# Minibinder design against threonylcarbamoyl-AMP synthase

The target is threonylcarbamoyl-AMP synthase from Staphylococcaceae.

Target sequence: MTKIWKITEADLTNADNQEALLEQLEEIKIAFTYGEIIGIPTETVYGLAADARNSEAINKIFSAKGRPGDNPLIIHIHDISQLEDFTAVLDERVLSLMEAFWPGPISFILPLTGDYLSSTAVAELDSVAVRMPSHPVGRKILQHADMPLAAPSANISGKPSPTNAQHVIDDLEDRVYGVVDSESAIYGIESTVLDCTQFPYRIARPGAVTKEQLEAVLESAVDTVSSQTDKPISPGMKYKHYAPSQPLIVIEGGINNNTKLPVERTQKVGIIAPETSREFIGEDIQFISLCRDRNSYREAARNLYSALRIMDNSDVDIIFIHGFDKVPESEGLMNRIYKATGNEVIQGG

Starting binder: DEEKEEFRRRMERILRFLKFRLPEDDYEFLKSIMDELLNDPNIRILDLDFWWDQLIDEDGRKVTFYIVQFLIRINGKLLKSTVIFEKKR

Here is the predicted structure of the unmutated complex.
């Protein structure tokens, strides 16, 4: 029977609750110590966490998610000095980035040293991805446990990442020891990943911390995988990550008065778009509002995976999603949208 | 005991991180508080939290603050104490 701990940000500061809070945190720590796996909140997405030093616990994560055990996990810490246990002496430039953006929605790939972490957690690589998350309850769990926690997103492999406890329960109830039910993720997409194993540093995965923000702190260029174009790869390549079961197609530029959807009259259509798009959409179309308007990138990112999960469960045959403008603030959002669509796009008009 | 030894290790990690990030007087003050908590037999340390935050001052500059929070029991009474330090310039 999956255990549920209800712990809110308000509980952290409630003087009347501190002993009860500590009892819950101790239960969670003991469970990690015995190799159990627990869904925990972060500001980006919910993570399925285990003691990063315990290979058996790490294997439980892969088994629960239905995921091959050859993928490295991101190590979550609460105290930057924990890095001394498993990384080399850090470049001052890396420390400056950490101080600027941690706690927060960014992970750093660093050179791995020693054998402190499970080799399974790092996929036997000579590098490790590390993050200090900012979710108040997630941070409290990490602080009390005082151990490195390896955690991928807490979803069944292939489904959209979870942004609240109910998503984790829907996917993983009876496959995990417990779930901490707390406030939903505020960023909604996975952390930015910056590869710091060589200079210049390179963004391995875009997220809420932008290339421009990183360059401002470094006062130097940051590389990307695709510096020439952010467009999806060839339409013939289908890499569906974070996806609903129905076809999902991007409307580049969004829907307007002139948009003609390439659908049969008998197909039930769903649309995920800013609220301002609703006026262009017929009453026989299922509409999910992602955000207020076409410039509401953070709100759209926060709601993306929840909207995809709702449409997955809807009685629609085909789903269209708004293609946001290409700006630094939308890069992480659009990266996940394109991955969810398998690079299928149409023009809004 | 083992609980106090665990907190001693956590405190030492915090102090190493802050040693060159705080003015010397602030560092020594924090160290003296931590030593007092560890060595007083009437104090039981229940929890220790450490984080930092950044604010923008009226000149548009980022200012970093370090926050250390203790939850202790002293003479049967539960007390939560927070100490906040500004990063040295």
């Amino acid at each position: 029977m999956t255990k549920i701990w209800k712990i809110t940000e308000a509980d952290l500061t409630n003087a009347d609750n501190q002993e009860a809070l500590l009892e819950q945190l101790e239960e969670i720590k003991i469970a990690f110590t015995y190799g159990e796996i627990i869904g925990i909140p972060t500001e980006t997405v919910y993570g399925l966490a285990a003691d990063a030093r315990n290979s058996e616990a790490i294997n439980k994560i892969f088994s629960a998610k239905g995921r091959p055990g050859d993928n490295p996990l991101i190590i979550h810490i609460h105290d930057i000095s924990q890095l001394e246990d498993f990384t080399a002496v850090l470049d001052e430039r890396v420390l400056s980035l950490m101080e600027a953006f941690w706690p927060g929605p960014i992970s750093f790939i660093l050179p791995l040293t020693g054998d402190y972490l499970s080799s399974t957690a790092v996929a036997e690589l000579d590098s490790v991805a590390v993050r200090m998350p900012s979710h108040p309850v997630g941070r409290k769990i990490l602080q009390h446990a005082d151990m490195p926690l390896a955690a991928p997103s807490a979803n069944i492999s292939g489904k959209p990442s979870p942004t609240n406890a109910q998503h984790v329960i829907d996917d993983l109830e009876d496959r995990v020891y417990g779930v901490v039910d707390s406030e939903s993720a505020i960023y909604g997409i996975e952390s930015t990943v910056l590869d710091c194993t060589q200079f210049p540093y390179r963004i391995a995965r875009p997220g809420a911390v932008t290339k421009e923000q990183l360059e401002a702190v470094l006062e130097s260029a940051v590389d990307t995988v695709s510096s020439q174009t952010d467009k999806p790869i060839s339409p013939g390549m289908k890499y569906k990550h974070y996806a609903p079961s129905q076809p999902l197609i991007v409307i580049e530029g969004g829907i307007n008065n002139n948009t003609k959807l390439p659908v049969e009259r008998t197909q039930k259509v769903g649309i995920i778009a800013p609220e301002t798009s609703r006026e262009f959409i017929g009453e026989d179309i299922q509409f999910i509002s992602l955000c207020r308007d076409r410039n509401s990138y953070r709100e759209a990112a926060r709601n993306l995976y929840s909207a995809l999960r709702i449409m997955d469960n809807s009685d629609v045959d085909i789903i269209f999603i708004h293609g946001f403008d290409k700006v630094p603030e939308s890069e992480g959002l659009m990266n996940r949208i394109y991955k969810a669509t398998g690079n299928e796009v149409i023009q809004g008009g | 005991d083992e609980e106090k030894e665990e907190f001693r290790r956590r405190m030492e990690r915090i102090l190493r991180f802050l040693k060159f990030r705080l003015p010397e007087d602030d560092y020594e003050f924090l160290k003296s508080i931590m030593d007092e908590l560890l060595n007083d037999p009437n104090i039981r340390i229940l929890d220790l939290d450490f984080w930092w935050d950044q604010l923008i001052d009226e000149d548009g500059r980022k200012v970093t603050f370090y926050i250390v929070q203790f939850l202790i029991r002293i003479n049967g009474k539960l007390l939560k104490s927070t100490v906040i330090f500004e990063k040295k310039r």

All structures and effects on binding described here are computational predictions, not measurements.

## The binder's first helix and strands

The first step makes R13Q+L46A, and the variant is predicted to bind worse than the starting design. It removes a positive charge from helix 1 and shortens a hydrophobic side chain on strand 1. Neither design has a reliable placement on the target, so contacts cannot explain the drop. The starting design remains the current lead.

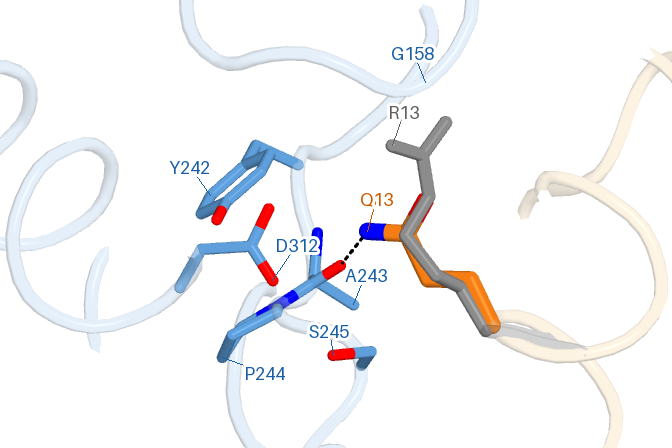
R13Q near target Tyr242, Pro244 and Asp312, with the old binder laid onto the new pose; close-ups show the old side chain in gray, the new in orange and target residues in blue. These views use one predicted model apiece and draw its polar contacts as dashes; the description keeps to bonds found in a majority of the models.

Q54W+Y66N performs on par with the current lead in the prediction and is not kept. Strand 1 gains an aromatic side chain and strand 2 loses one, but neither the binder's new Trp54 nor its Asn66 touches the target consistently.

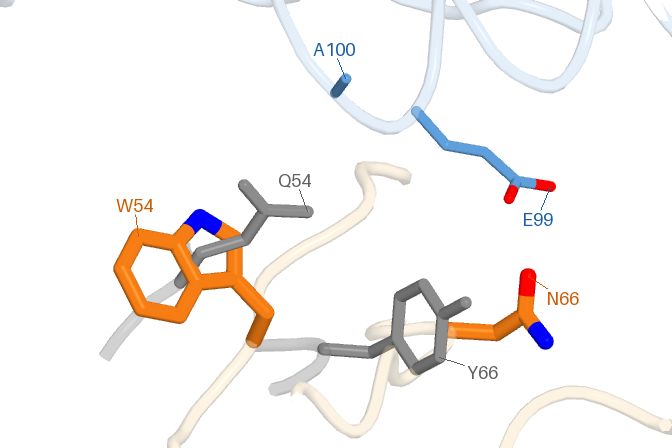
Q54W+Y66N, shown with target Glu99 and Ala100.

D49R+W51R is expected to leave affinity about where it is, and is also set aside. Arginines replace an acid and an aromatic residue on strand 1, making it much more positive, yet the binder's placement stays uncertain.

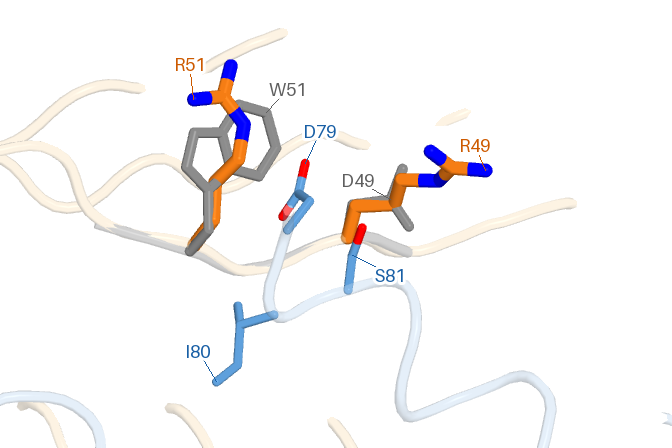
D49R+W51R with target Asp79, Ile80 and Ser81, the old binder overlaid on the new pose.

R21Y+T64I is predicted to bind better and becomes the current lead. The binder now takes a defined position. Its Tyr21, on helix 1, rests against target Ile80, Leu95 and Glu99 and hydrogen-bonds to the Leu95 backbone, while its Ile64, on strand 2, lies against target Glu99. Tyrosine plausibly suits this partly hydrophobic patch better than arginine, offering a ring for packing and a hydroxyl for the backbone, but the step does not separate the two changes.

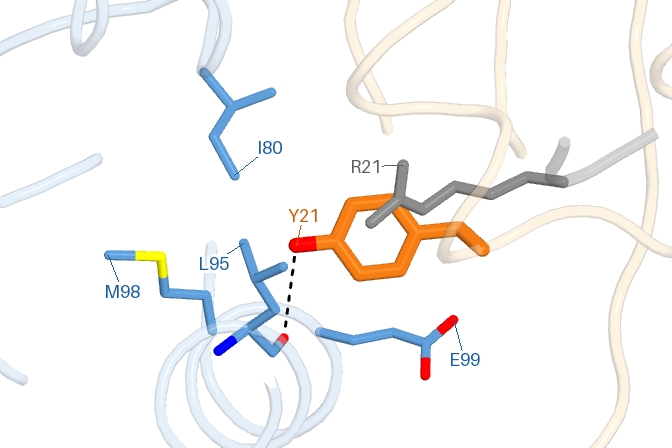
R21Y among target Ile80, Leu95, Met98 and Glu99.

## Helix 1 and the target's acidic surface

R10H performs worse than the current lead in the prediction and is dropped. Binder Arg10 forms a salt bridge with target Asp146. Histidine still touches that residue and hydrogen-bonds to it and to target Asp79, but it is mostly uncharged, so the lost charge pairing may be the cost. The binder also shifts: its Glu6 pairs with target Lys29, its Arg13 moves from target Asp85 to Asp79, and its Arg16 and Phe17 lose contacts with target Glu84 and Leu95, respectively.

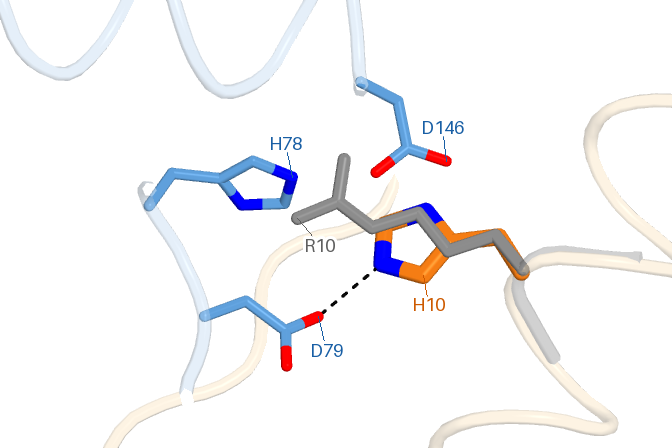
R10H with target His78, Asp79 and Asp146, the old binder overlaid on the new pose.

R13Q, this time alone, is expected to lose a great deal of affinity and is not kept. In the current lead, binder Arg13 lies against target Ser81 and Glu84, hydrogen-bonds to the Ser81 backbone and forms a salt bridge with target Asp85. With the shorter, neutral glutamine, the binder can no longer be placed reliably, which suggests that arginine's charge and reach anchor the helix.

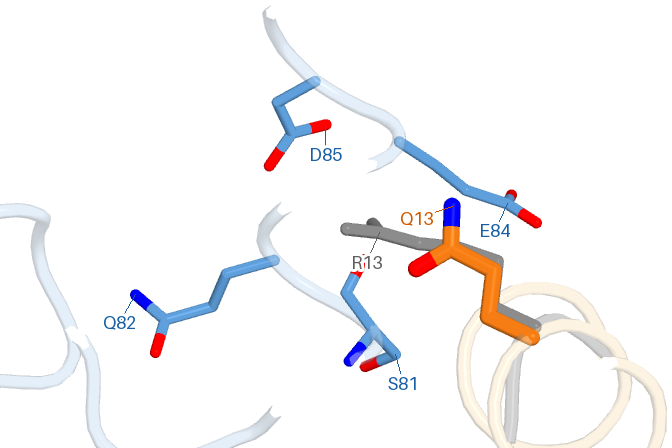
R13Q with target Ser81, Gln82, Glu84 and Asp85, the variant overlaid on the earlier design's pose.

F20R is predicted to bind far better and is carried forward. Binder Phe20 sits against target Glu92 and Leu95, whereas arginine forms a salt bridge with target Glu84 and leans on Val89 nearby. A long side chain with a positive tip seems well matched to an acid beside a hydrophobic residue. The binder shifts too, bringing its Glu6 to target Lys29 and its Arg13 from target Asp85 to Asp79. The same exchanges accompany R10H, so the new arginine is a likelier source of the gain than the shift alone.

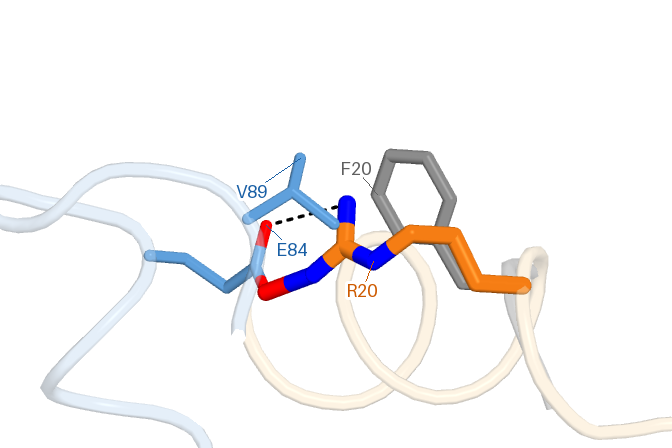
F20R with target Glu84 and Val89, the old binder overlaid on the new pose.

F17Y+F50R performs far worse than the current lead in the prediction and is discarded. Binder Phe17 on helix 1 and Phe50 on strand 1 both cover target Ile80 and Ser81, with the former also reaching target Glu84 and the latter Asp79. The variant has no dependable placement. Adding a hydroxyl and a charge probably disturbs this packing, though either change could be responsible.

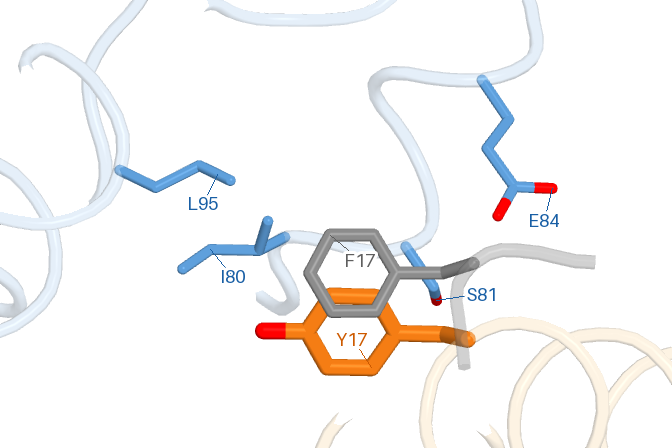
F17Y beside target Ile80, Ser81, Glu84 and Leu95.

R16K+R20D is expected to lose much of the current lead's affinity and is not adopted. Binder Arg16 pairs with target Asp85, while lysine there pairs with target Glu84 instead. Binder Asp20 makes no lasting contact, giving up the arginine's hold on target Glu84 and Val89, and binder Phe17 and Phe50 lose some packing. A short acid facing an acidic surface is the likelier culprit, but it is not tested alone.

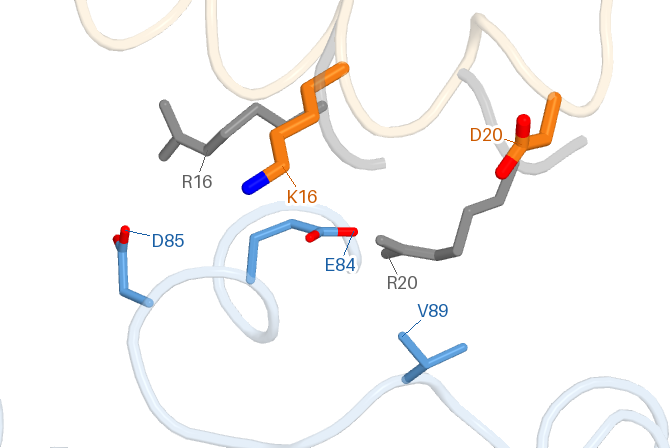
R16K+R20D with target Glu84, Asp85 and Val89.

## Strands and loops around target Glu99

W52T is predicted to bind about as well, and the current lead keeps its tryptophan. Binder Trp52, on strand 1, touches target Ile80, Glu99, Trp102 and Met132 and hydrogen-bonds to the Glu99 backbone. The much smaller threonine only grazes Glu99. The contacts do not explain why losing so much costs so little.

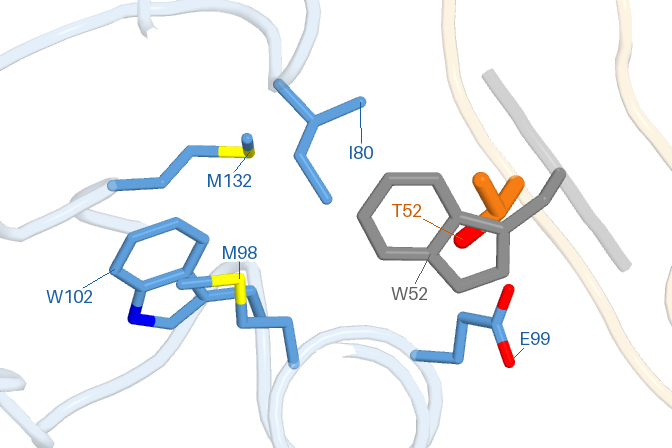
W52T with target Ile80, Glu99, Trp102 and Met132.

D26N+K62P performs better than the current lead in the prediction and replaces it. Binder position 26, in a loop, has no stable contact before or after. On strand 2, binder Lys62 only brushes target Ser96 and Glu99, and proline makes no lasting contact. Elsewhere, binder Tyr21 gains packing against target Val89 and Leu90 and a hydrogen bond to the Leu90 backbone, while binder Asp47 loses its hydrogen bond to target Gln143. The benefit looks indirect, perhaps through proline's rigidity or the removal of a negative charge, and cannot be assigned to either change.

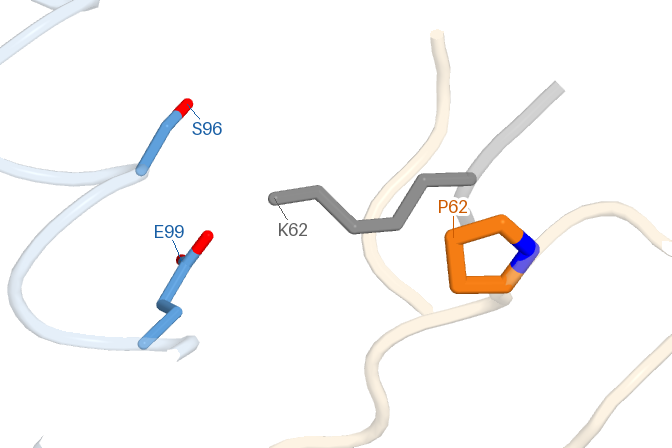
K62P, shown with target Ser96 and Glu99.

K87N is expected to lose affinity and is dropped. From its loop, binder Lys87 lies along target Glu99 and forms a salt bridge with it, whereas the short, neutral asparagine hardly reaches. Binder Tyr66 also loses its packing there. Binder Arg89 picks up a salt bridge to target Glu99 and touches target Leu95, but apparently does not make up the difference.

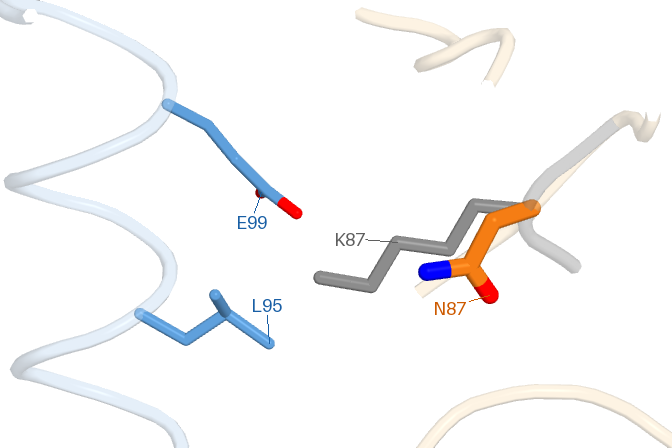
K87N near target Leu95 and Glu99.

## The helix and strand flanking target Ile80

R10Y+W52L is predicted to bind far worse and is not kept. Binder Tyr10 touches target His78, Asp79 and Asp146 and hydrogen-bonds to Asp79, but cannot form arginine's salt bridge. Binder Leu52 still meets target Ile80 and Glu99, while losing target Trp102, Met132 and the backbone hydrogen bond. Binder Tyr21 also lets go of target Val89 and Leu90, although new hydrogen bonds form to target Gln143. The earlier R10H and W52T steps point toward position 10 as the larger problem, without proving it.

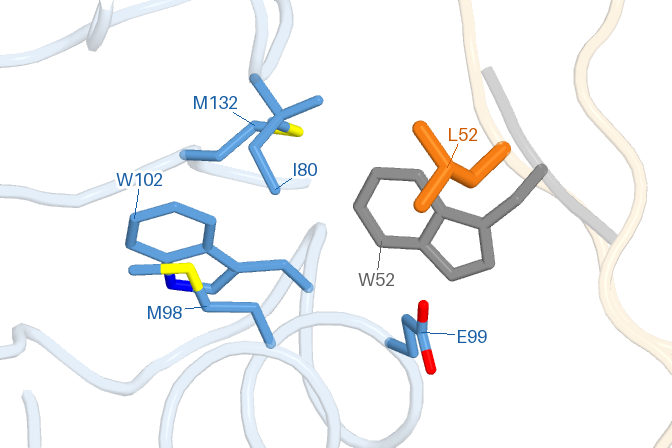
W52L with target Ile80, Glu99, Trp102 and Met132.

Y21K performs far worse than the current lead in the prediction and is discarded. Binder Tyr21 nestles against target Val89, Leu90 and Leu95 and hydrogen-bonds to the Leu90 backbone. Lysine finds no steady partner, probably because a flexible, charged side chain suits this hydrophobic patch poorly. The binder shifts, breaking the salt bridge from its Arg16 to target Asp85 and bringing its Glu6 near the like charge of target Asp146.

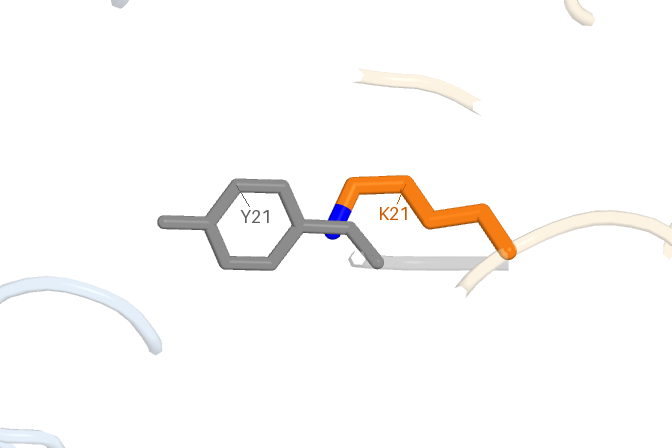
Y21K, with the old binder overlaid on the new pose and no target residue close enough to draw.

F50D+R89I is expected to lose affinity heavily and is not adopted. Binder Phe50 covers target Asp79, Ile80 and Ser81, while binder Arg89, at the end of the chain, has no consistent contact. The variant cannot be placed with confidence. Position 50 is the more plausible cause, since aspartate removes the ring and would face target Asp79, but the changes are not separated.

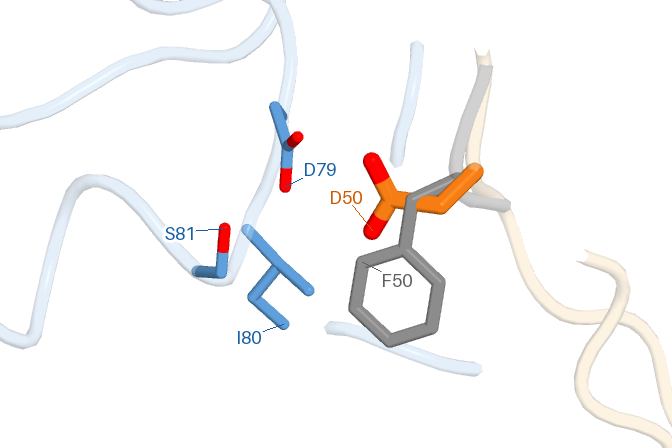
F50D with target Asp79, Ile80 and Ser81, the variant overlaid on the earlier design's pose.

## The whole interface

The best design carries F20R+R21Y+D26N+K62P+T64I. It is predicted to bind far better than the starting design, with a confidently modelled interface.

Final binder: DEEKEEFRRRMERILRFLKRYLPEDNYEFLKSIMDELLNDPNIRILDLDFWWDQLIDEDGRPVIFYIVQFLIRINGKLLKSTVIFEKKR

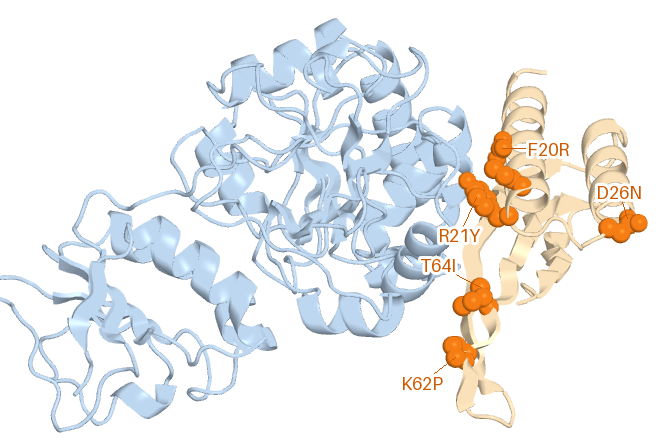
The final complex, with the target in pale blue, the binder in pale orange and side chains that differ from the start as orange spheres.

The predictions favor a binder helix that offers long, positive side chains to the target's acids: Arg10 to target Asp146, Arg13 to target Asp79 and Asp146, Arg16 to target Asp85, and Arg20 to target Glu84. Single changes support arginine at positions 10, 13 and 20. Binder Lys87 likewise pairs with target Glu99, which binder Ile64 and Tyr66 also touch, and binder Glu6 meets target Lys29.

Beside these charges, the predictions favor aromatic packing. Binder Tyr21 fits target Val89, Leu90 and Leu95, and binder Phe17 and Phe50 cover target Ile80 and Ser81, though the evidence for the phenylalanines comes only from paired changes. Binder Trp52 makes broad contact, yet threonine is tolerated there.

The predictions argue against neutral replacements for binder Arg10, Arg13 or Lys87, against lysine in place of its Tyr21, and, less directly, against an acid at position 20 or a charge of either sign at position 50.